The target is an amidohydrolase family protein from Nisaea, possibly a single domain of it: MTLAAAIDCHMHIFGSAEAYPFDPERRYAPAPAEAERYWTSLAGTPVCRAVIVQPSVYGTDNSCLLDALASMSGRARGVAVLQPEDLDDAVLAGLHASGVRGLRLNTLSNPTGGRPLEETLVEIDAALAGSGWHIQVFCAPRDFDFLTKQQQNLSGALVLDHFGFLPPDSRESERAALLRLVGEGAWIKLSGTDRLTRGNDAAWFADLANEIAEVASDRILWGSDWPHTPLHTDPLPDPAESVPSRDVDTGGLFHAAKTWFPDAGIARKCFLENPAWLYDFPI

The starting design is a minibinder of 67 residues: MDLLRRFTAREILRMLKRGRFFSEREAEELFELVRSAESEEFFRDFSGREVRSFKALLNKNLRFLSR

Computed backbone of the complex, before any changes:
């Protein structure tokens, strides 16, 4: 059975620096990457909806995200970044009406200002209670045991970025901890293979995707991570200088991910049904 | 009300958080319970925050099933 529609659960939009100034604490200045180029990059795939995730370079200024959501006329949903003290019912309702469905914590690129992850997670969960939103974390394998414990106390879903940032050269204990975390309730974005790769490891990612599906088939998601910003390990120029996106075949990433799940039921969950539920897309 | 005989409110909340897709009949039974006088006993160990989260996730499930 051919997959007739798919949802990309993780991509970014960057506008011009004049219209959307970067956070002063940013690590780099990405070149613009807007909706027309995004949809062109996935031409020839069944991807027809997207989730726009607030990138670290904009901090808590979600204006570029919100403008992109408006321009896509219901084909997109959002994951924003805000401080817990800035969340109240009116702010949540406005963001929800704009298509936002979750908040992101990024423990790798933008540390929590020296505050423990535990404290920040508790505060955000309290602020989101009753909203139906999820908390999305960009974390590292060292966080898996902590998150496995903490997710039991969250009022909504927990979503892991990019295979939990587990690379092919990881320890077996880290892989096992990831499988426990997702098996016990966490959702996961099977995304960022271009970011995680050590070379010649396509089979490793396919095997891991299938192990994850065995324990969490109702909670797997795919994402492109377009427009493929610099790797966390790349030497970066002066933050004032514009940095182009990496040259990655985004459609090729989709087709590779499609091959992970020859079972049409699992593929439909990963690319369509699971994200439709999580992000409130009609299907 | 088979769902209510088998699972507590807290167990059902955990299922809702995991993307569990209830049958249309089960979701309708939960929706009717939540609106009924029996909801106070069903949620007796829940905070107001937890009740709101349950209702939000249940509504999410109902919208998904009704498409």
């Amino acid at each position: 059975m051919t997959l007739a529609a798919a949802i990309d659960c993780h991509m970014h939009i960057f506008g011009s620096a004049e219209a959307y100034p970067f956070d002063p604490e940013r690590r780099y200045a990405p070149a613009p990457a807007e909706a027309e180029r995004y949809w062109t990059s996935l031409a020839g795939t069944p991807v027809c909806r997207a989730v726009i995730v607030q990138p670290s370079v904009y901090g808590t200024d979600n204006s570029c995200l919100l403008d992109a959501l408006a321009s896509m006329s219901g084909r997109a949903r959002g994951v924003a970044v805000l401080q817990p003290e800035d969340l109240d019912d009116a702010v949540l309702a406005g963001l929800h009406a704009s298509g936002v469905r979750g908040l992101r914590l990024n423990t790798l690129s933008n540390p929590t200002g020296g505050r423990p992850l535990e404290e920040t997670l508790v505060e955000i969960d309290a602020a989101l209670a009753g909203s139906g939103w999820h908390i999305q974390v960009f974390c590292a394998p060292r966080d898996f045991d902590f998150l496995t414990k903490q997710q039991q106390n969250l009022s909504g879903a927990l979503v892991l970025d990019h295979f939990g940032f587990l690379p092919p050269d990881s320890r077996e204990s880290e892989r096992a901890a990831l499988l426990r975390l997702v098996g016990e309730g966490a959702w996961i974005k099977l995304s960022g293979t271009d970011r995680l790769t050590r070379g010649n490891d396509a089979a490793w990612f396919a095997d891991l995707a299938n192990e994850i599906a065995e324990v969490a088939s109702d909670r797997i998601l795919w994402g492109s991570d377009w427009p493929h910003t610099p790797l966390h390990t790349d030497p970066l120029p002066d933050p004032a200088e514009s940095v182009p996106s990496r040259d990655v075949d985004t459609g090729g990433l989709f087709h590779a991910a499609k091959t992970w799940f020859p079972d049409a039921g699992i593929a439909r969950k990963c690319f369509l049904e699971n994200p439709a539920w999580l992000y409130d897309f009609p299907i | 009300m088979d769902l209510l005989r088998r699972f507590t409110a807290r167990e059902i909340l955990r299922m809702l958080k995991r993307g569990r897709f209830f049958s249309e009949r089960e979701a309708e039974e939960l929706f009717e319970l939540v609106r009924s006088a029996e909801s106070e006993e069903f949620f007796r160990d829940f905070s107001g925050r937890e009740v709101r989260s349950f209702k939000a996730l249940l509504n999410k499930n109902l919208r998904f099933l009704s498409r």

The site combines helical target residues, including Ala126, Trp277 and Leu278, with the strand residue Trp187 and loops around Gly130, Ser155, Arg219 and Asp280. The binder meets it mainly through its second and fifth helices. Residues numbered up to 67 below are the binder's, and all higher numbers are the target's. Every structure and binding effect described here is computed, and none has been measured. Each mutant is compared with the parent sequence, meaning the best design up to that point.

The first mutant is R18W+K60I. In the binder's second helix, Arg18 rests against target Gly185 and Arg219. In the fifth, Lys60 lies along Trp277 and Leu278, hydrogen bonds to their backbone and forms a salt bridge with Asp280. If these substitutions are introduced, binding is predicted to weaken greatly, and the parent is kept. No reliable complex emerges. Isoleucine cannot supply the polar bonds of lysine, and tryptophan may be too bulky, but the two effects cannot be separated.

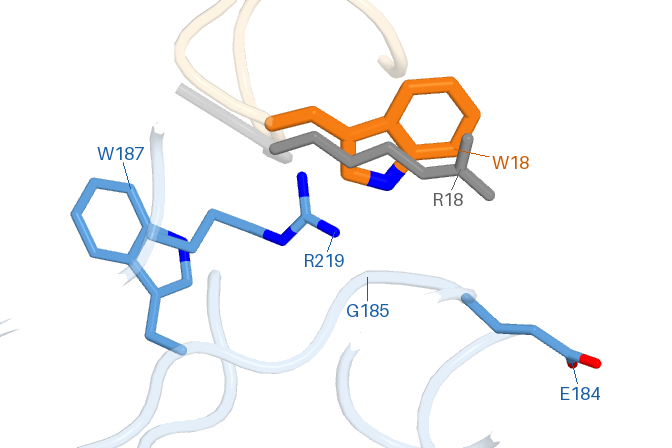
R18W laid onto the parent's pose near Gly185, Trp187 and Arg219, with the old side chain gray, the new one orange and target residues blue. Each close-up shows one of several predicted models, with close polar atoms joined by dashes; a bond that most other predictions lack is treated as absent in the text.

R18A+N61L takes the same arginine away from Gly185 and Arg219 and replaces Asn61, which only grazes target Trp277 from the fifth helix. In the models, this pair appears to boost binding, and it becomes the parent sequence. Ala18 sits against Arg219 and hydrogen bonds to it through the binder's backbone, while Leu61 remains marginal. Removing a positive charge beside a target arginine is a plausible benefit, although neither substitution is tested alone.

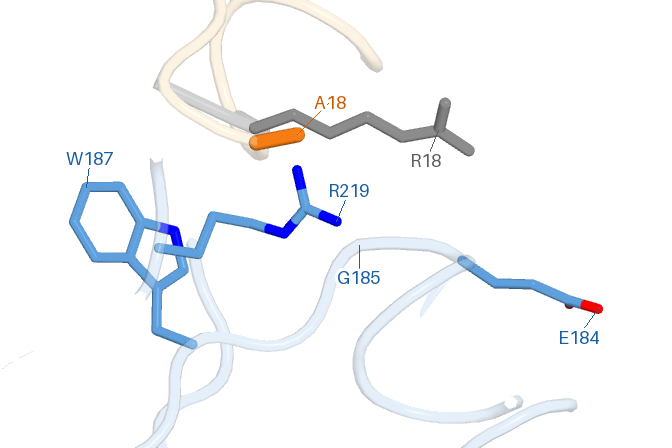
R18A with target Glu184, Gly185, Trp187 and Arg219.

K17D reverses a charge in the second helix. Lys17 hydrogen bonds to the backbone of target Gln151 and Leu154, lies over Ser155 and Gly156, and bonds to Trp187 through its own backbone. The sequence containing K17D is predicted to bind far more loosely and is set aside. The models find no dependable placement for it. Aspartate is short and cannot donate hydrogen bonds to backbone carbonyls, which probably accounts for the loss.

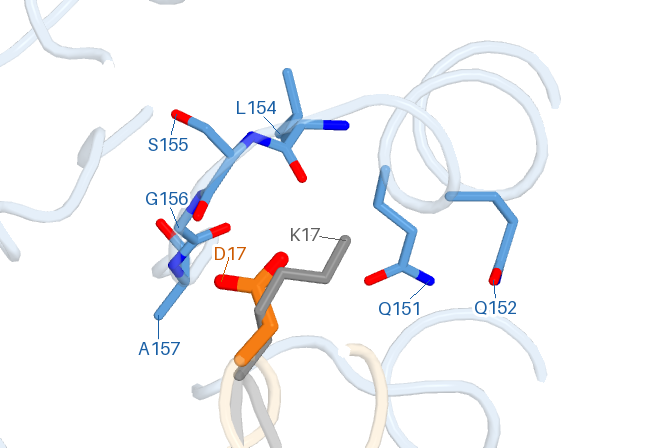
K17D laid onto the parent's pose beside target Gln151, Gln152, Leu154, Ser155 and Gly156.

S53N enlarges a fifth-helix serine that hydrogen bonds to the backbone of target Gly130 and touches Ser155. The predicted consequence for complex formation is a loss, so serine stays. Asn53 keeps both contacts and adds a hydrogen bond to Ser155, so the contacts alone do not explain the result. The larger amide may fit awkwardly between these target loops.

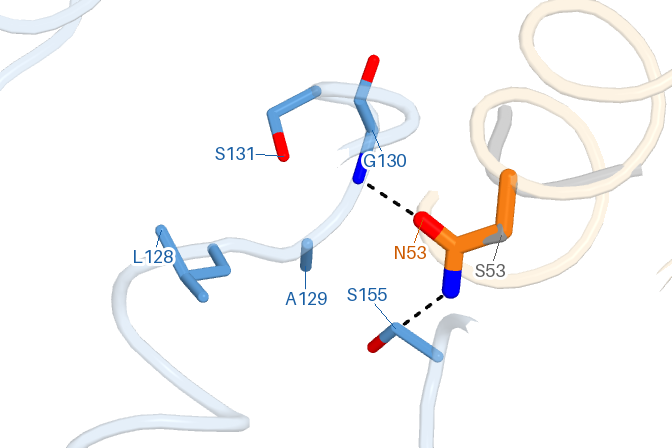
S53N with target Ala129, Gly130, Ser131 and Ser155.

G19A+R67K alters two loop residues. Gly19, just after the second helix, brushes target Trp187 and Asp218, and the terminal Arg67 leans on Pro282 and Ile283. With both substitutions, binding is expected to weaken sharply, and the parent stands. The complex cannot be modelled with confidence. Lost backbone freedom at position 19 or lost guanidinium packing at position 67 could be responsible, and this mutant cannot distinguish them.

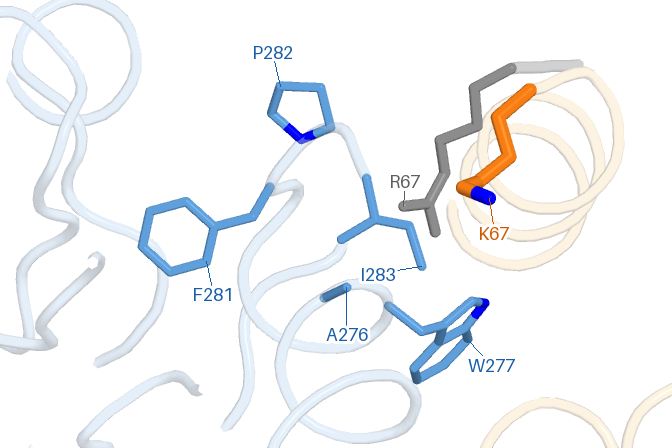
R67K with target Phe281, Pro282 and Ile283.

L13F places an aromatic ring in the second helix, where Leu13 has no lasting contact with the target. By prediction, L13F strengthens binding, and it is carried forward. Phe13 reaches target Ser155, while binder Lys17 gives up its hydrogen bond to Gln151. The ring probably covers surface that leucine leaves open, which seems to outweigh the lost bond.

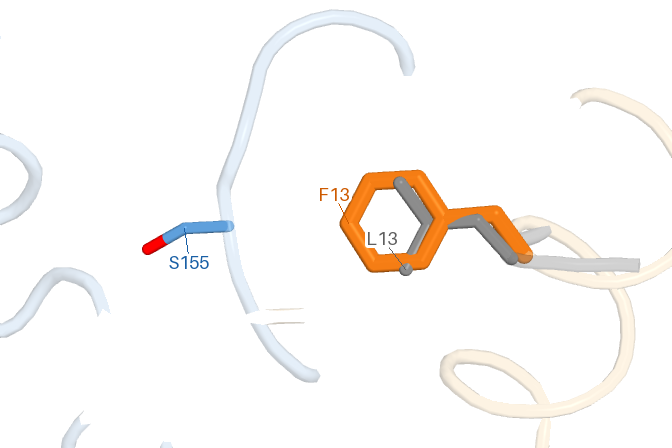
L13F with target Ser155.

G19A now appears alone, adding a methyl group where glycine lightly touches target Trp187 and Asp218. This sequence is computed to bind much more loosely, and glycine is retained. Ala19 gains packing against Trp187 and Trp277, but binder Arg20 now lies close to the like charge of target Arg219. The loop may need glycine to adopt a favorable shape. G19A could thus account for the earlier G19A+R67K result, leaving the effect of R67K unknown.

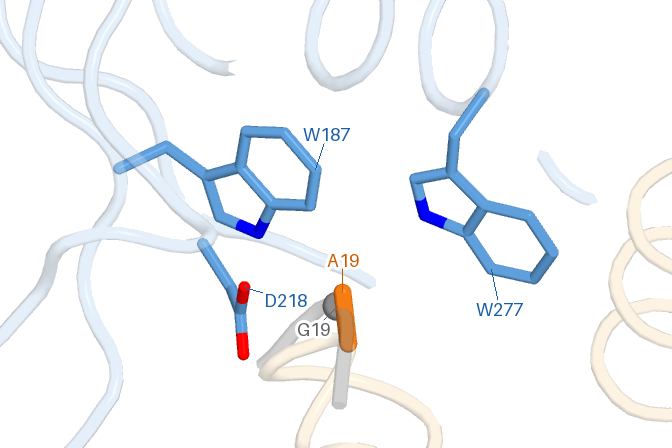
G19A with target Trp187, Asp218 and Trp277.

S53A removes the hydroxyl from the serine that bonds to target Gly130 and touches Ser155. The computed consequence is essentially no difference, and the parent is unchanged. Ala53 loses the hydrogen bond but still meets Ser155. Taken with S53N, this suggests that small size matters more here than hydrogen bonding.

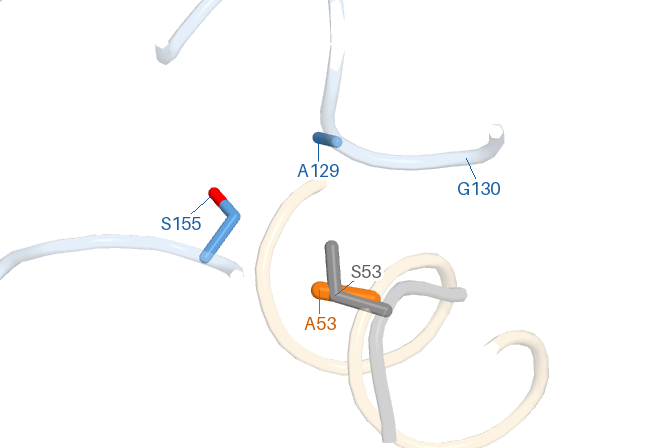
S53A with target Ala129, Gly130 and Ser155.

R49I replaces a fifth-helix arginine that, in the current parent, forms a salt bridge with target Asp125 and lies across Ala126 and Ala129. If isoleucine is introduced, binding is predicted to fall steeply, so Arg49 remains. No trustworthy arrangement is found. Arginine offers both a long stem for the alanines and a charged tip, and a short, branched side chain probably cannot cover the same ground.

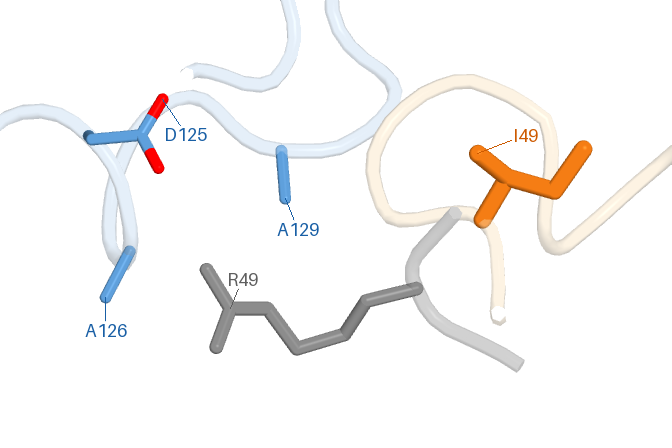
R49I laid onto the parent's pose beside target Asp125, Ala126 and Ala129.

K60R keeps the positive charge of the lysine that engages target Trp277, Leu278 and Asp280. In the calculations, it appears to compromise binding and is not adopted. Arg60 hydrogen bonds to the backbone of Gly132 and Leu278 and still touches Trp277. However, the Asp280 salt bridge, the Trp277 hydrogen bond and the packing on Leu278 disappear, and binder Ala56 loses contact with Gly130. Charge alone seems insufficient, with the compact ammonium group of lysine fitting better than a broad guanidinium.

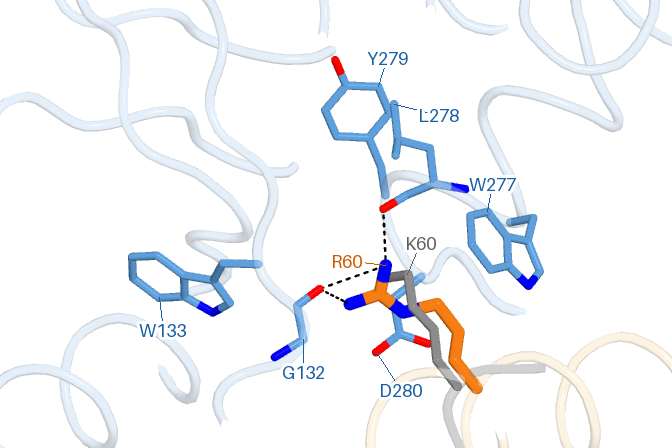
K60R with target Gly132, Trp277, Leu278 and Asp280.

K17Q puts a neutral amide in place of Lys17, which now bonds to the backbone of target Gln152 and Leu154, touches Gly156 and keeps its own backbone bond to Trp187. The sequence is predicted to bind far less tightly and is dropped. Its position on the target is uncertain. Glutamine can donate hydrogen bonds, so the result points to a need for the charge or reach of lysine.

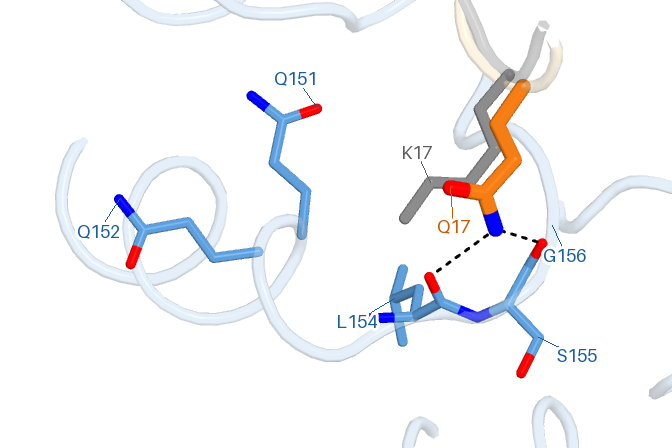
K17Q with target Gln152, Leu154, Ser155 and Gly156.

K17F offers an aromatic ring to the same target loop, replacing the lysine held by Gln152 and Leu154. The modelled consequence is a large loss, and Lys17 stays. Again no convincing complex forms. Acidic, neutral polar and aromatic replacements all fare poorly, consistent with backbone carbonyls that favor a long, positively charged donor.

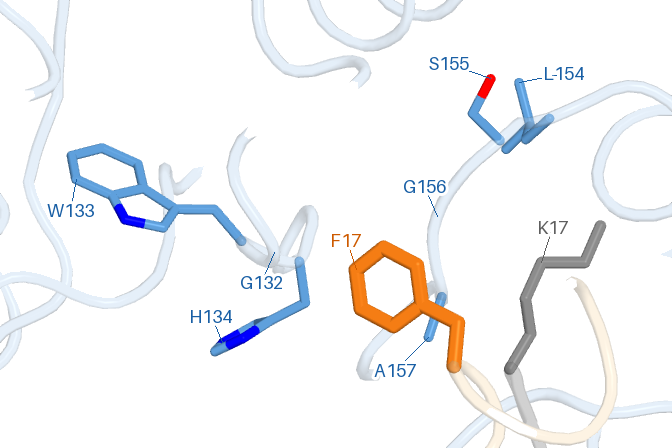
K17F with target His134, Leu154, Ser155 and Gly156.

R20E reverses the charge of a binder loop residue that makes only glancing contact with target Asp218. If it is introduced, binding is expected to improve, and this mutant becomes the parent sequence. Glu20 forms a salt bridge with Arg219, and binder Arg67 gains a hydrogen bond to the backbone of Phe281. Despite the nearby aspartate, Arg219 seems to determine which charge suits this position.

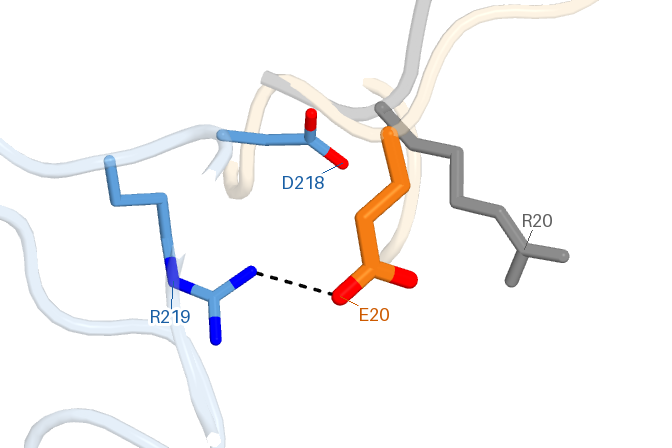
R20E with target Asp218 and Arg219.

N59D adds a negative charge to the fifth helix, where Asn59 has no persistent target contact. It appears neutral in the predictions and is not carried forward. Asp59 likewise stays clear of the target. The bond from binder Arg67 to Phe281 is lost without evident cost, suggesting that it contributes little.

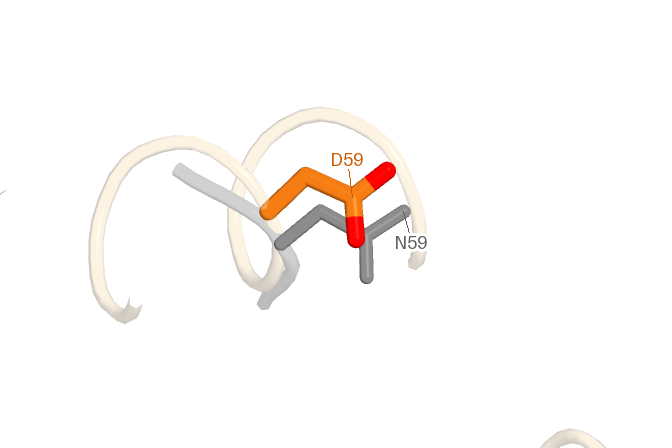
N59D, with no target residue near enough to be drawn.

The best design overall carries L13F+R18A+R20E+N61L. It has a confidently modelled interface and is predicted to bind far better than the starting design.

Its sequence is: MDLLRRFTAREIFRMLKAGEFFSEREAEELFELVRSAESEEFFRDFSGREVRSFKALLNKLLRFLSR

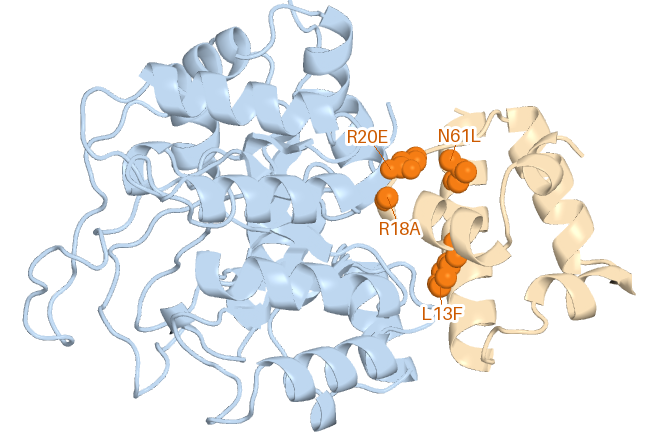
The whole final complex, with the target pale blue, the binder pale orange and side chains that differ from the start as orange spheres.

The predictions favor a binder anchored by long, basic side chains: Lys17 at the backbone of target Gln152 and Leu154, Arg49 across Ala126 and Ala129, and Lys60 at Trp277, Leu278 and Asp280. Near target Arg219 they favor an acidic residue at position 20, glycine at 19 and alanine at 18, the last supported only together with Leu61. Position 13 benefits from an aromatic ring against Ser155, while position 53 suits a small residue, either serine or alanine. Binder Phe21, Leu57 and Phe64 provide hydrophobic packing around Trp277, although their importance is untested. The changes to avoid are replacing the basic anchors, even Lys60 with arginine, adding bulk at positions 19 or 53, and presenting positive charge to Arg219.